Mutations in a nanobody designed against gamma-glutamylcyclotransferase

The target is gamma-glutamylcyclotransferase from Schizophora, with the sequence: MQKSNYLISMANKFYYFGFGSNMLASRIHIQNPTAKRIGAGRLENYRLDFHTGSKNWLGAPATIVPTPGAHVYGAIWEIDMCNLKDLDDQESVPDGVYIPISVPVHSLTSDSSITCRAYHLTNQPQTEIHDSGAQNNIPFDRQPSKTYLKVLVKGARESGIPEDYVQWLRGIKHNGKEVPAMEEKLELDQVELSF

The starting nanobody, numbered sequentially along its chain as the target is: QVQLVESGGGLVQAGGSLRLSCAASESLFSFYYVGWFRQAPGPEREFVATIVIEEDTTYYRNSVKGRFTISRDNAKNTVYLQMNNMKPEDTAVYYCAALTQQDSSSSVAEIYWGQGTQVTVSS

In silico complex, binder last:
Amino acid sequence: MQKSNYLISMANKFYYFGFGSNMLASRIHIQNPTAKRIGAGRLENYRLDFHTGSKNWLGAPATIVPTPGAHVYGAIWEIDMCNLKDLDDQESVPDGVYIPISVPVHSLTSDSSITCRAYHLTNQPQTEIHDSGAQNNIPFDRQPSKTYLKVLVKGARESGIPEDYVQWLRGIKHNGKEVPAMEEKLELDQVELSF
Amino acid sequence: QVQLVESGGGLVQAGGSLRLSCAASESLFSFYYVGWFRQAPGPEREFVATIVIEEDTTYYRNSVKGRFTISRDNAKNTVYLQMNNMKPEDTAVYYCAALTQQDSSSSVAEIYWGQGTQVTVSS
């Protein structure tokens, strides 16, 4: 009864921490129209990494991996509870690509901890790109596509993520593949990467 | 030092049923989720099912939805996977995994894995 009444009477919002393509408003609003960016967030003791492959992006999508001492920046979104299923569907939870989790994110805007829904890949990388000594050591099959990385860079800047992290994103090795439909739809022509 | 111990694997004929158990060395409520993953001969481990402990919310891979059911017994610190109408494609080593709760930004989440149990579906 209490959970049922909470869901019905509280028809509230939840917080989502997006560290991948959903950092970009034009991307997340396609399937999550109520999403309102609260600002940038920092998640401690996780690292950003890339693994598996995405046919939609022609490269490895982002994940987060529990990693003591590391951190991940992303966008914090406030989303209506009625769109929770839509977010899970966008993350391909029913297809077993991502698993939803709950993480404590430090808001750079409010300087407080916000409990956020986030998603990690079911197939996590065994070796991290961070500790391999160079971003250019990423195996080809773990590299994001050029288009996907542009989305991350544009979304990170739009969200107010610290510039040194944005420059780190720009330097990630990518597989050179482009997704022209998404380049046009998300207006990525002005986004520049280091490679 | 969380330990997860899988049991209940074995040989089953196509169309048959099998129930896997994952016994945890501590309360299930110390975990955010407990789930089942499998690895067939080939490149990748794949998600099968998870249960988010406090919410009692379950997630399933589409290919097993309607055939597999994840459940738990809190008193026994055990999570189950009931596998019905099994197919040769379900042949794999099945692993139990659990993600610990992370209540603050200073805490560290960990994923614990069991040793795996072999499931073989003959045609």

All structures and outcomes described here are computed predictions, and none has been checked by experiment.

1. The first candidate carries Y32W and Y33S in the nanobody's CDR1, and it underperforms in silico against the parent sequence (the best design so far, here the starting one). One tyrosine grows into an indole while its neighbour loses its ring. Neither sequence is placed on the target with confidence, so contacts cannot explain the difference.

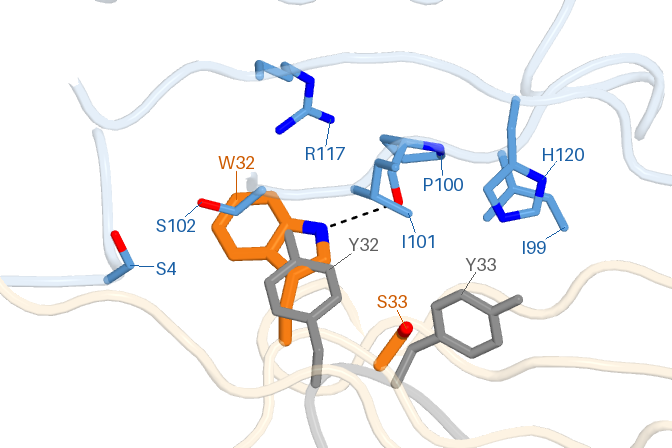
Y32W and Y33S near target I99, I101, S102 and H120, with old side chains in gray, new ones in orange and target residues in blue. Only one of the repeated predictions is pictured each time, with dashes for its possible hydrogen bonds; the description keeps to bonds found in a majority of the models.

2. With Y59F in CDR2 and S105P and I111F in CDR3, the predicted effect is negative. The mutations remove a hydroxyl from an aromatic ring, constrain the loop backbone and add a new ring. The binding mode stays unresolved, and the decline cannot be assigned to any one of them.

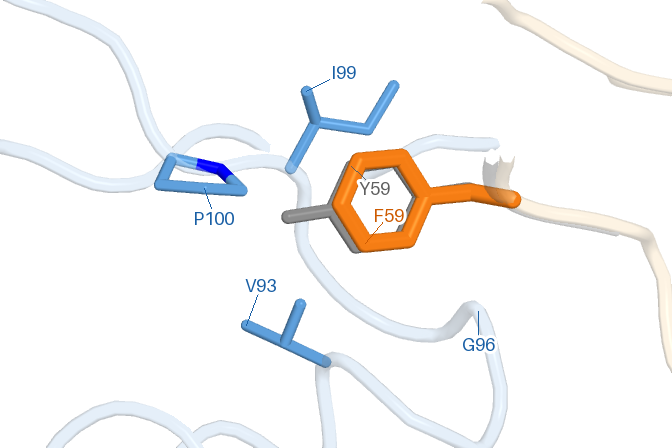
Y59F, with the two designs superposed, beside target V93, G96, I99 and P100.

3. Pairing E54D in CDR2 with V108I in CDR3 is predicted to diminish binding. Both are conservative, shortening an acidic side chain and enlarging a branched hydrophobic one by a single carbon each. There is no dependable model of the complex in which to look for a cause.

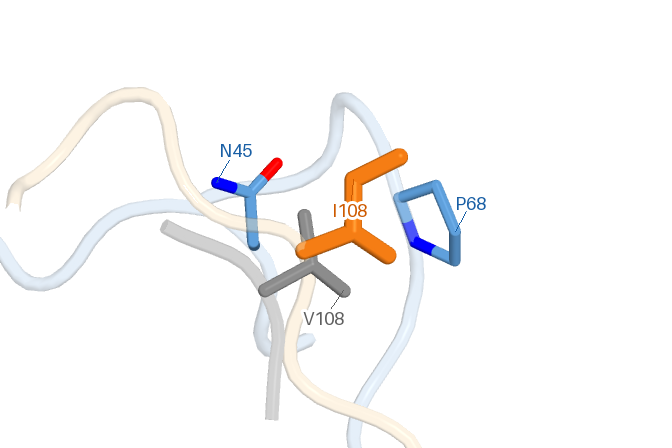
V108I alongside target N45 and P68.

4. The candidate bearing Y33W in CDR1 and E55D in CDR2 underperforms in silico. Tryptophan keeps position 33 aromatic but changes its size and hydrogen-bonding geometry, while aspartate holds its charge closer to the backbone. Where either would meet the target remains uncertain.

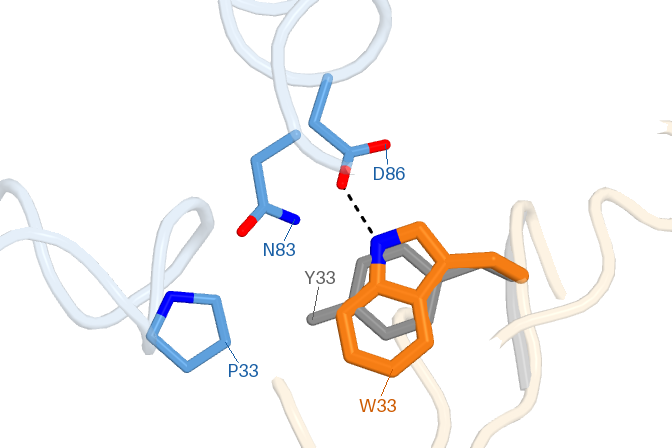
Y33W, with the two designs superposed, near target P33, N83 and D86.

5. For Y32I and Y33N in CDR1, combined with V108I in CDR3, the predicted effect is negative. Both tyrosines lose their rings, and again no trustworthy placement emerges. Every candidate so far that replaces Y33 has fallen behind, though always alongside other mutations.

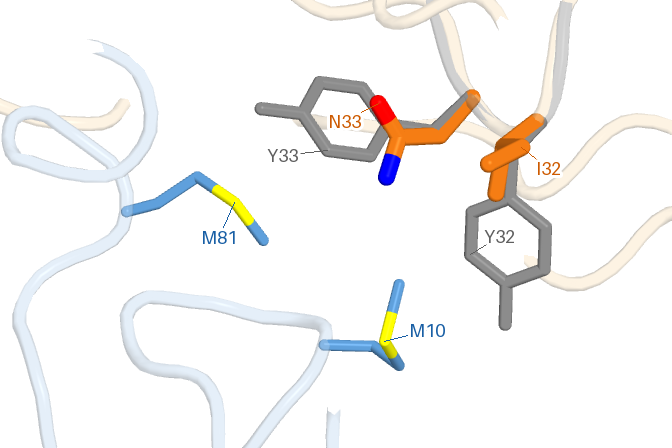
Y32I and Y33N, with the two designs superposed, near target M10 and M81.

6. Three CDR3 mutations, S104T, S107G and I111E, are together predicted to diminish binding. They give the loop a branched side chain, a more flexible backbone position and a negative charge. The nanobody still has no settled position on the target, leaving the result without a structural explanation.

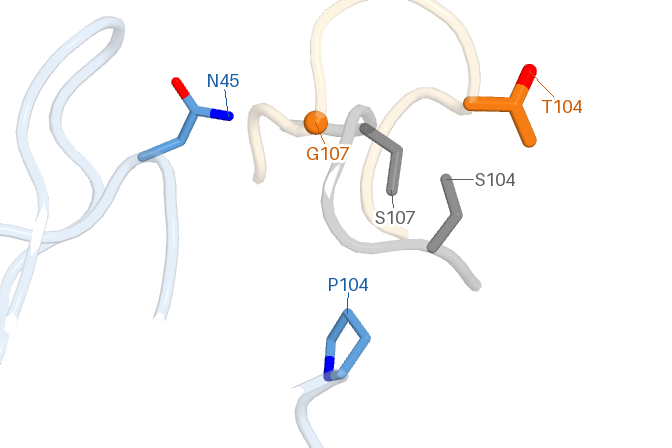
S104T and S107G with target N45 and P104.

7. Y59S in CDR2, with S106T and S107T in CDR3, underperforms in silico. All three positions keep a hydroxyl, but position 59 loses the reach and flat surface of its ring. No reliable contacts are available to compare, and the starting design remains the parent sequence.

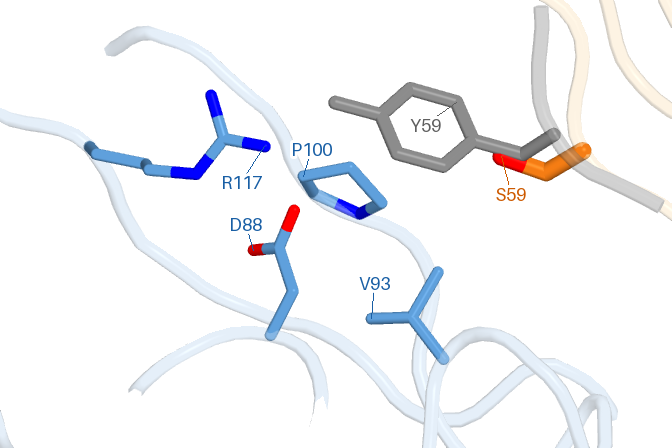
Y59S facing target D88, V93, P100 and R117.

8. Y32E in CDR1, together with S107E and I111F in CDR3, is predicted to boost binding greatly. A well-defined complex now appears. Nanobody E32 lies against target I101 and S102 and forms a hydrogen bond with the S102 backbone. This suits a glutamate, whose methylene groups can rest on a strand while its carboxylate accepts a bond from a backbone amide. Nanobody E107 bonds to target N45 through its own backbone, so the role of its charge is unclear, and F111 makes no persistent contact. The credit cannot be divided among the three mutations, and all pass into the new parent sequence.

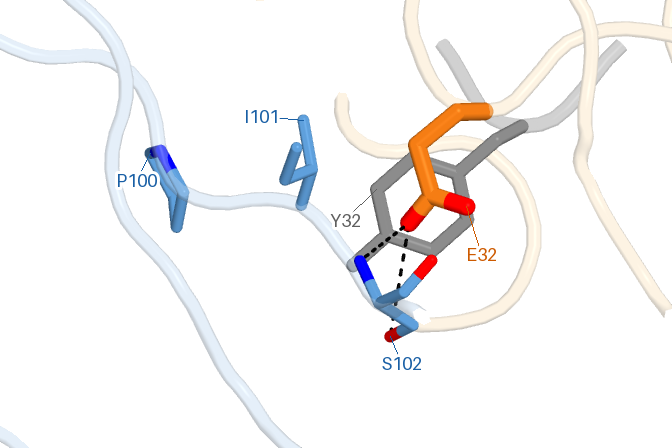
Y32E beside target P100, I101 and S102.

9. Introduced alone in CDR3, S105P outperforms the parent sequence in silico. The serine only grazes target N45, whereas the proline rests against target E44 and P104 and makes a backbone hydrogen bond to N45. Its ring offers nonpolar surface and restricts the backbone, which may hold the loop in a shape suited to this patch. The same mutation was part of candidate 2, so a setback for a combination need not count against each member. P105 is carried forward.

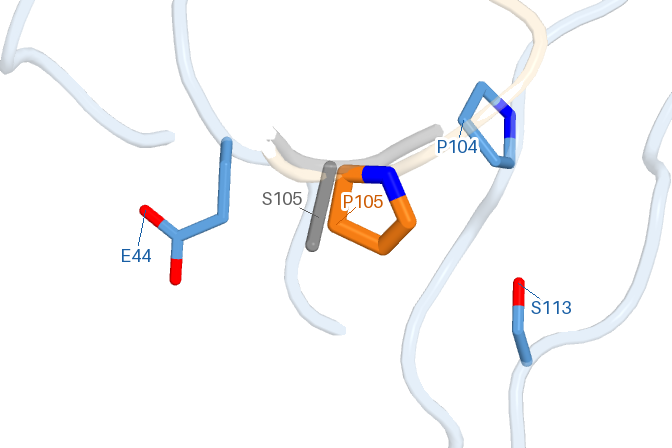
S105P with target E44, P104 and S113.

10. The predicted effect of Y59W in CDR2, with L99P and S104G in CDR3, is strongly negative. In the parent sequence, nanobody Y59 sits against target V93 and P100 and hydrogen-bonds to R117. Nanobody L99 lightly brushes target Y46, P66, I101 and H120, and S104 only skims target P104. The candidate loses its defined binding mode. Tryptophan cannot reproduce the tyrosine hydroxyl, but proline and glycine could also disturb the shape of CDR3, so the cause is ambiguous.

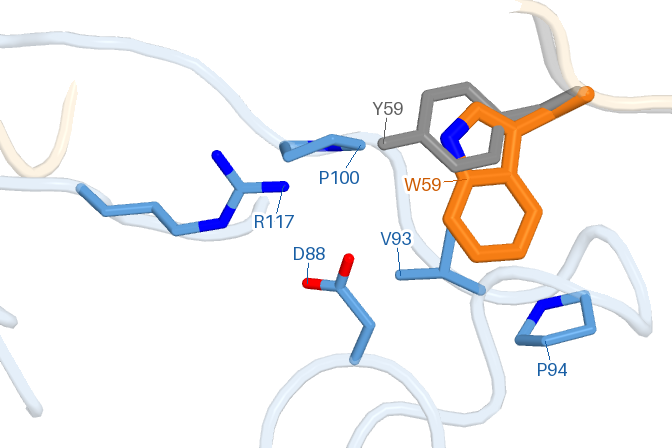
Y59W, with the two designs superposed, among target D88, V93, P94, P100 and R117.

11. Combining Y33T in CDR1, Y59H in CDR2 and S104D in CDR3 is predicted to diminish binding sharply. Nanobody Y33 ordinarily covers target I99, I101 and H120 and hydrogen-bonds to the histidine. Threonine is probably too short to do the same, and histidine at 59 may not span the distance from target V93 and P100 to R117. Position 104 also gains a charge at the margin of the interface. The complex is no longer modelled reliably, plausibly because both tyrosines are gone, although no mutation is isolated.

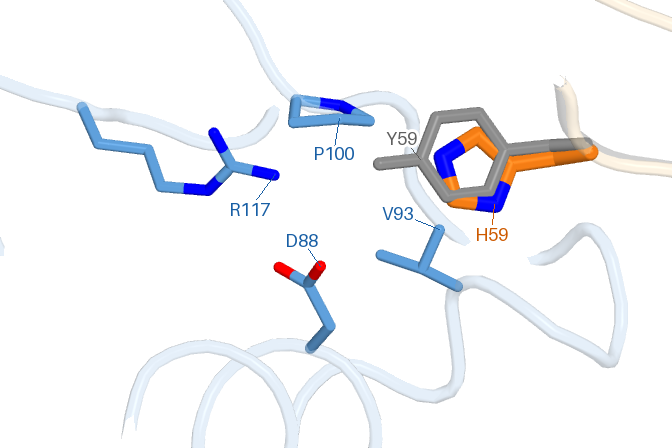
Y59H, with the two designs superposed, near target D88, V93, P100 and R117.

12. The single CDR3 mutation Q102Y underperforms by a wide margin in silico. The nanobody's glutamine hydrogen-bonds to the backbone of target E44 and lies against target P104; with tyrosine, the placement of the whole nanobody becomes uncertain. A slim, flexible amide can approach a backbone closely, and a rigid ring probably cannot fit the same space while making that bond.

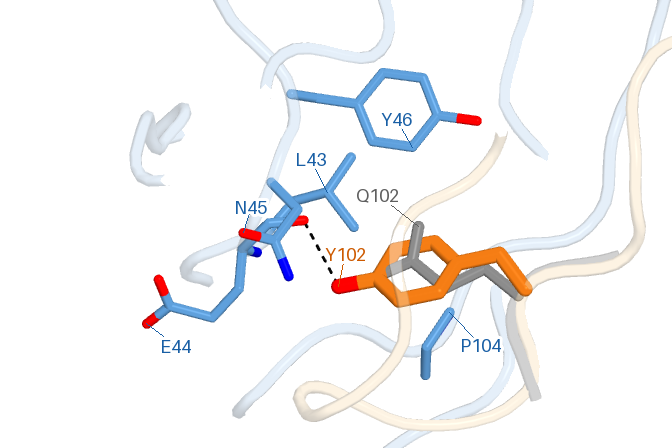
Q102Y with target L43, E44, N45, Y46 and P104.

13. Y59L in CDR2 and V108L in CDR3 have a large negative predicted effect. Leucine at 59 could in principle still touch target V93 and P100, but it has no polar group for R117. Nanobody V108 nestles against target N45 and P68, where a longer side chain might crowd the loop. Either change, or both, could explain why no credible complex remains.

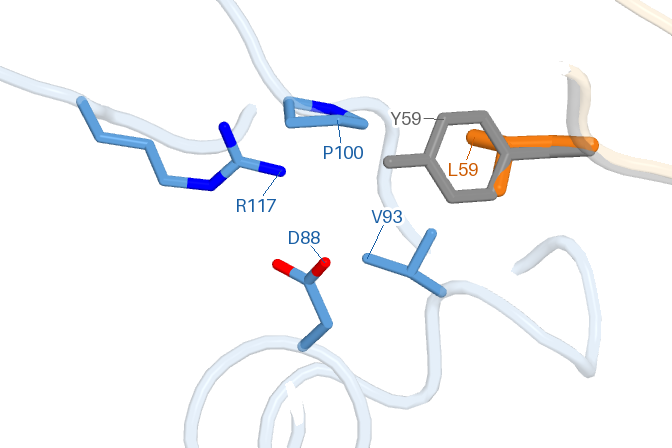
Y59L, with the two designs superposed, beside target D88, V93, P100 and R117.

14. V34M in CDR1 leaves predicted binding essentially unchanged. Neither valine nor methionine engages the target consistently. This position usually points into the core of a nanobody, which may be why it tolerates another hydrophobic residue despite lying next to Y33. The parent sequence keeps its valine.

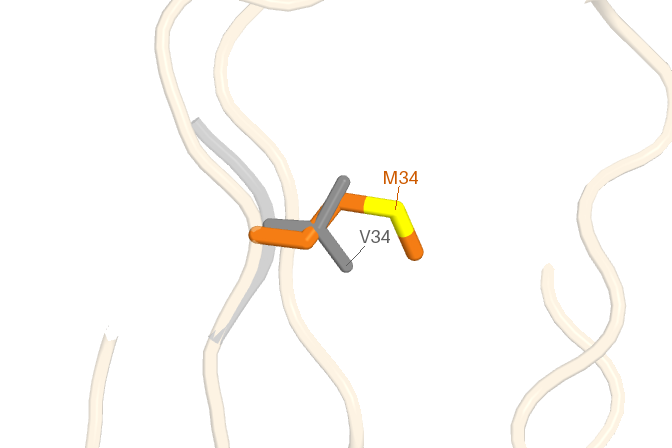
V34M, with no target residue close enough to be drawn.

15. On its own, Y33F in CDR1 is predicted to diminish binding substantially. Phenylalanine retains the ring that lies on target I99, I101 and H120, but lacks the hydroxyl that bonds to H120, and the model no longer settles on a binding mode. Since only one oxygen atom is removed, the hydrogen bond appears central to this contact. Hydrophobic surface alone seems insufficient, which is consistent with the earlier candidates that replaced this tyrosine.

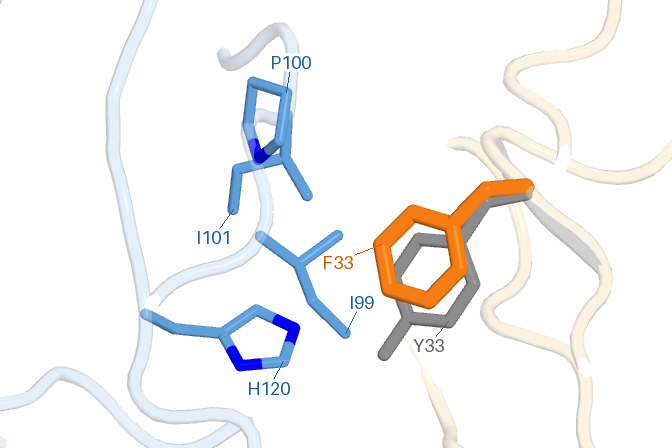
Y33F, with the two designs superposed, near target I99, P100, I101 and H120.

16. The predicted effect of F29S in CDR1 with D103G in CDR3 is positive. Position 29 has no lasting contact with the target before or after, and glycine at 103 gives up the aspartate's marginal contact with target P104. Elsewhere, the nanobody's framework residue F47 comes to rest on target I99. The mutated residues' own contacts do not explain the gain, though altered loop flexibility might let the nanobody seat itself differently. Both mutations enter the parent sequence, with their separate contributions unknown.

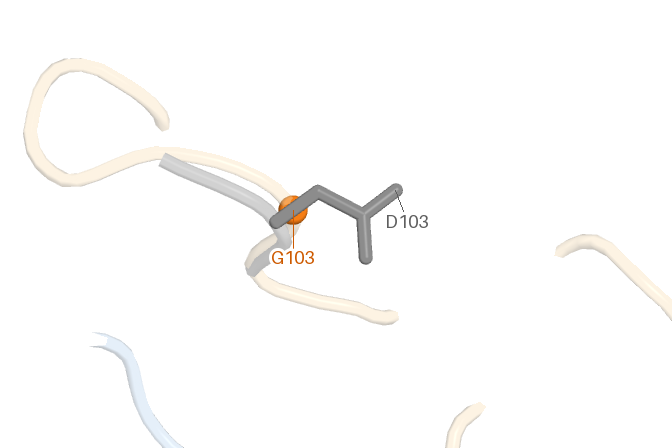
D103G, with no target residue close enough to be drawn.

17. Y59G in CDR2 markedly underperforms in silico. Glycine removes both the ring that meets target V93 and P100 and the hydroxyl that can bond to R117, and the complex becomes poorly defined. This is direct evidence that the position matters, and it fits the earlier combinations containing phenylalanine, serine, tryptophan, histidine or leucine here. None of these offers a hydroxyl at tyrosine's reach, although glycine may also act by loosening the backbone.

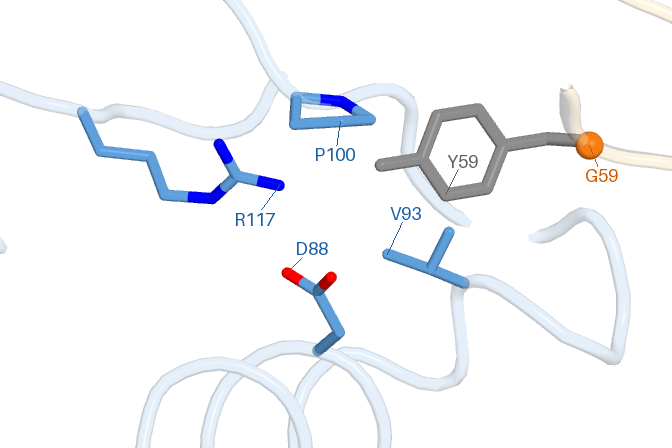
Y59G, with the two designs superposed, facing target D88, V93, P100 and R117.

18. E32Y in CDR1 and E107S in CDR3 restore two starting residues and are predicted to diminish binding severely. Nanobody E32, which meets target I101 and S102, and E107, whose backbone bonds to target N45, are both replaced, and confidence in the binding mode disappears. F111 is still present, so it cannot sustain the interface without them. At least one glutamate therefore seems necessary. E32 is the likelier because its side chain bonds to the target, but the two are never tested separately.

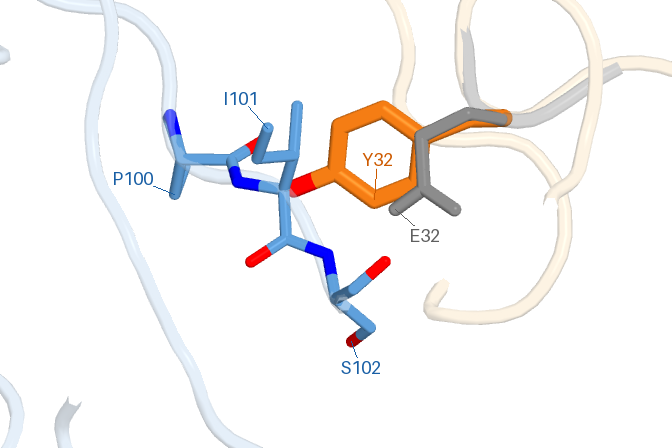
E32Y, with the two designs superposed, beside target P100, I101 and S102.

The best design overall is candidate 16, which carries F29S, Y32E, D103G, S105P, S107E and I111F. It has a confidently modelled interface and far outperforms the starting nanobody in silico.

Its sequence is: QVQLVESGGGLVQAGGSLRLSCAASESLSSFEYVGWFRQAPGPEREFVATIVIEEDTTYYRNSVKGRFTISRDNAKNTVYLQMNNMKPEDTAVYYCAALTQQGSPSEVAEFYWGQGTQVTVSS

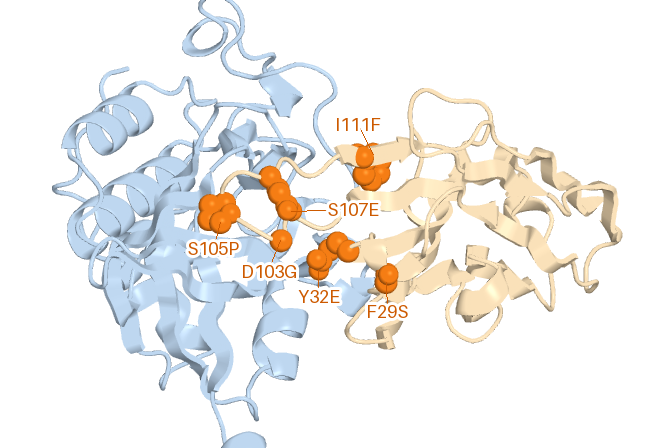
The whole final complex, with the target in pale blue, the nanobody in pale orange and the side chains that differ from the start as orange spheres.

The predictions favor a binder that covers the target strand from I99 to P104 with side chains able both to pack and to hydrogen-bond. The clearest cases are tyrosine at nanobody position 33, lying on target I99 and I101 and bonding to H120, and tyrosine at 59, lying on target V93 and P100 and bonding to R117. Glutamate at 32 bonds to the target S102 backbone, and is favored in company with glutamate at 107.

Around target E44 and N45, the models prefer a closely fitted CDR3. Nanobody Q102 reaches the target E44 backbone and packs against Y46 and P104, while the backbone of nanobody P105, S106 and E107 bonds to target N45. Compact nonpolar residues complete this patch, with nanobody P105 on target P104, V108 on N45 and P68, and A109 on P66.

Other modelled contacts are not probed by any single mutation. Nanobody E55 forms a salt bridge with target R117. In the framework, F47 rests on target G96, I99 and T122, the nanobody's own E44 bonds to target N123, and N62 bonds to target D95.

The predictions argue against removing the hydroxyl of nanobody Y33, stripping the side chain from Y59, placing a bulky ring at 102, or reverting both glutamates. Enlarging V108 also looks unfavorable, though it is only tried in combinations. Positions with little or no target contact appear to offer more freedom: methionine is tolerated at 34, and serine at 29 with glycine at 103 is favored as a pair.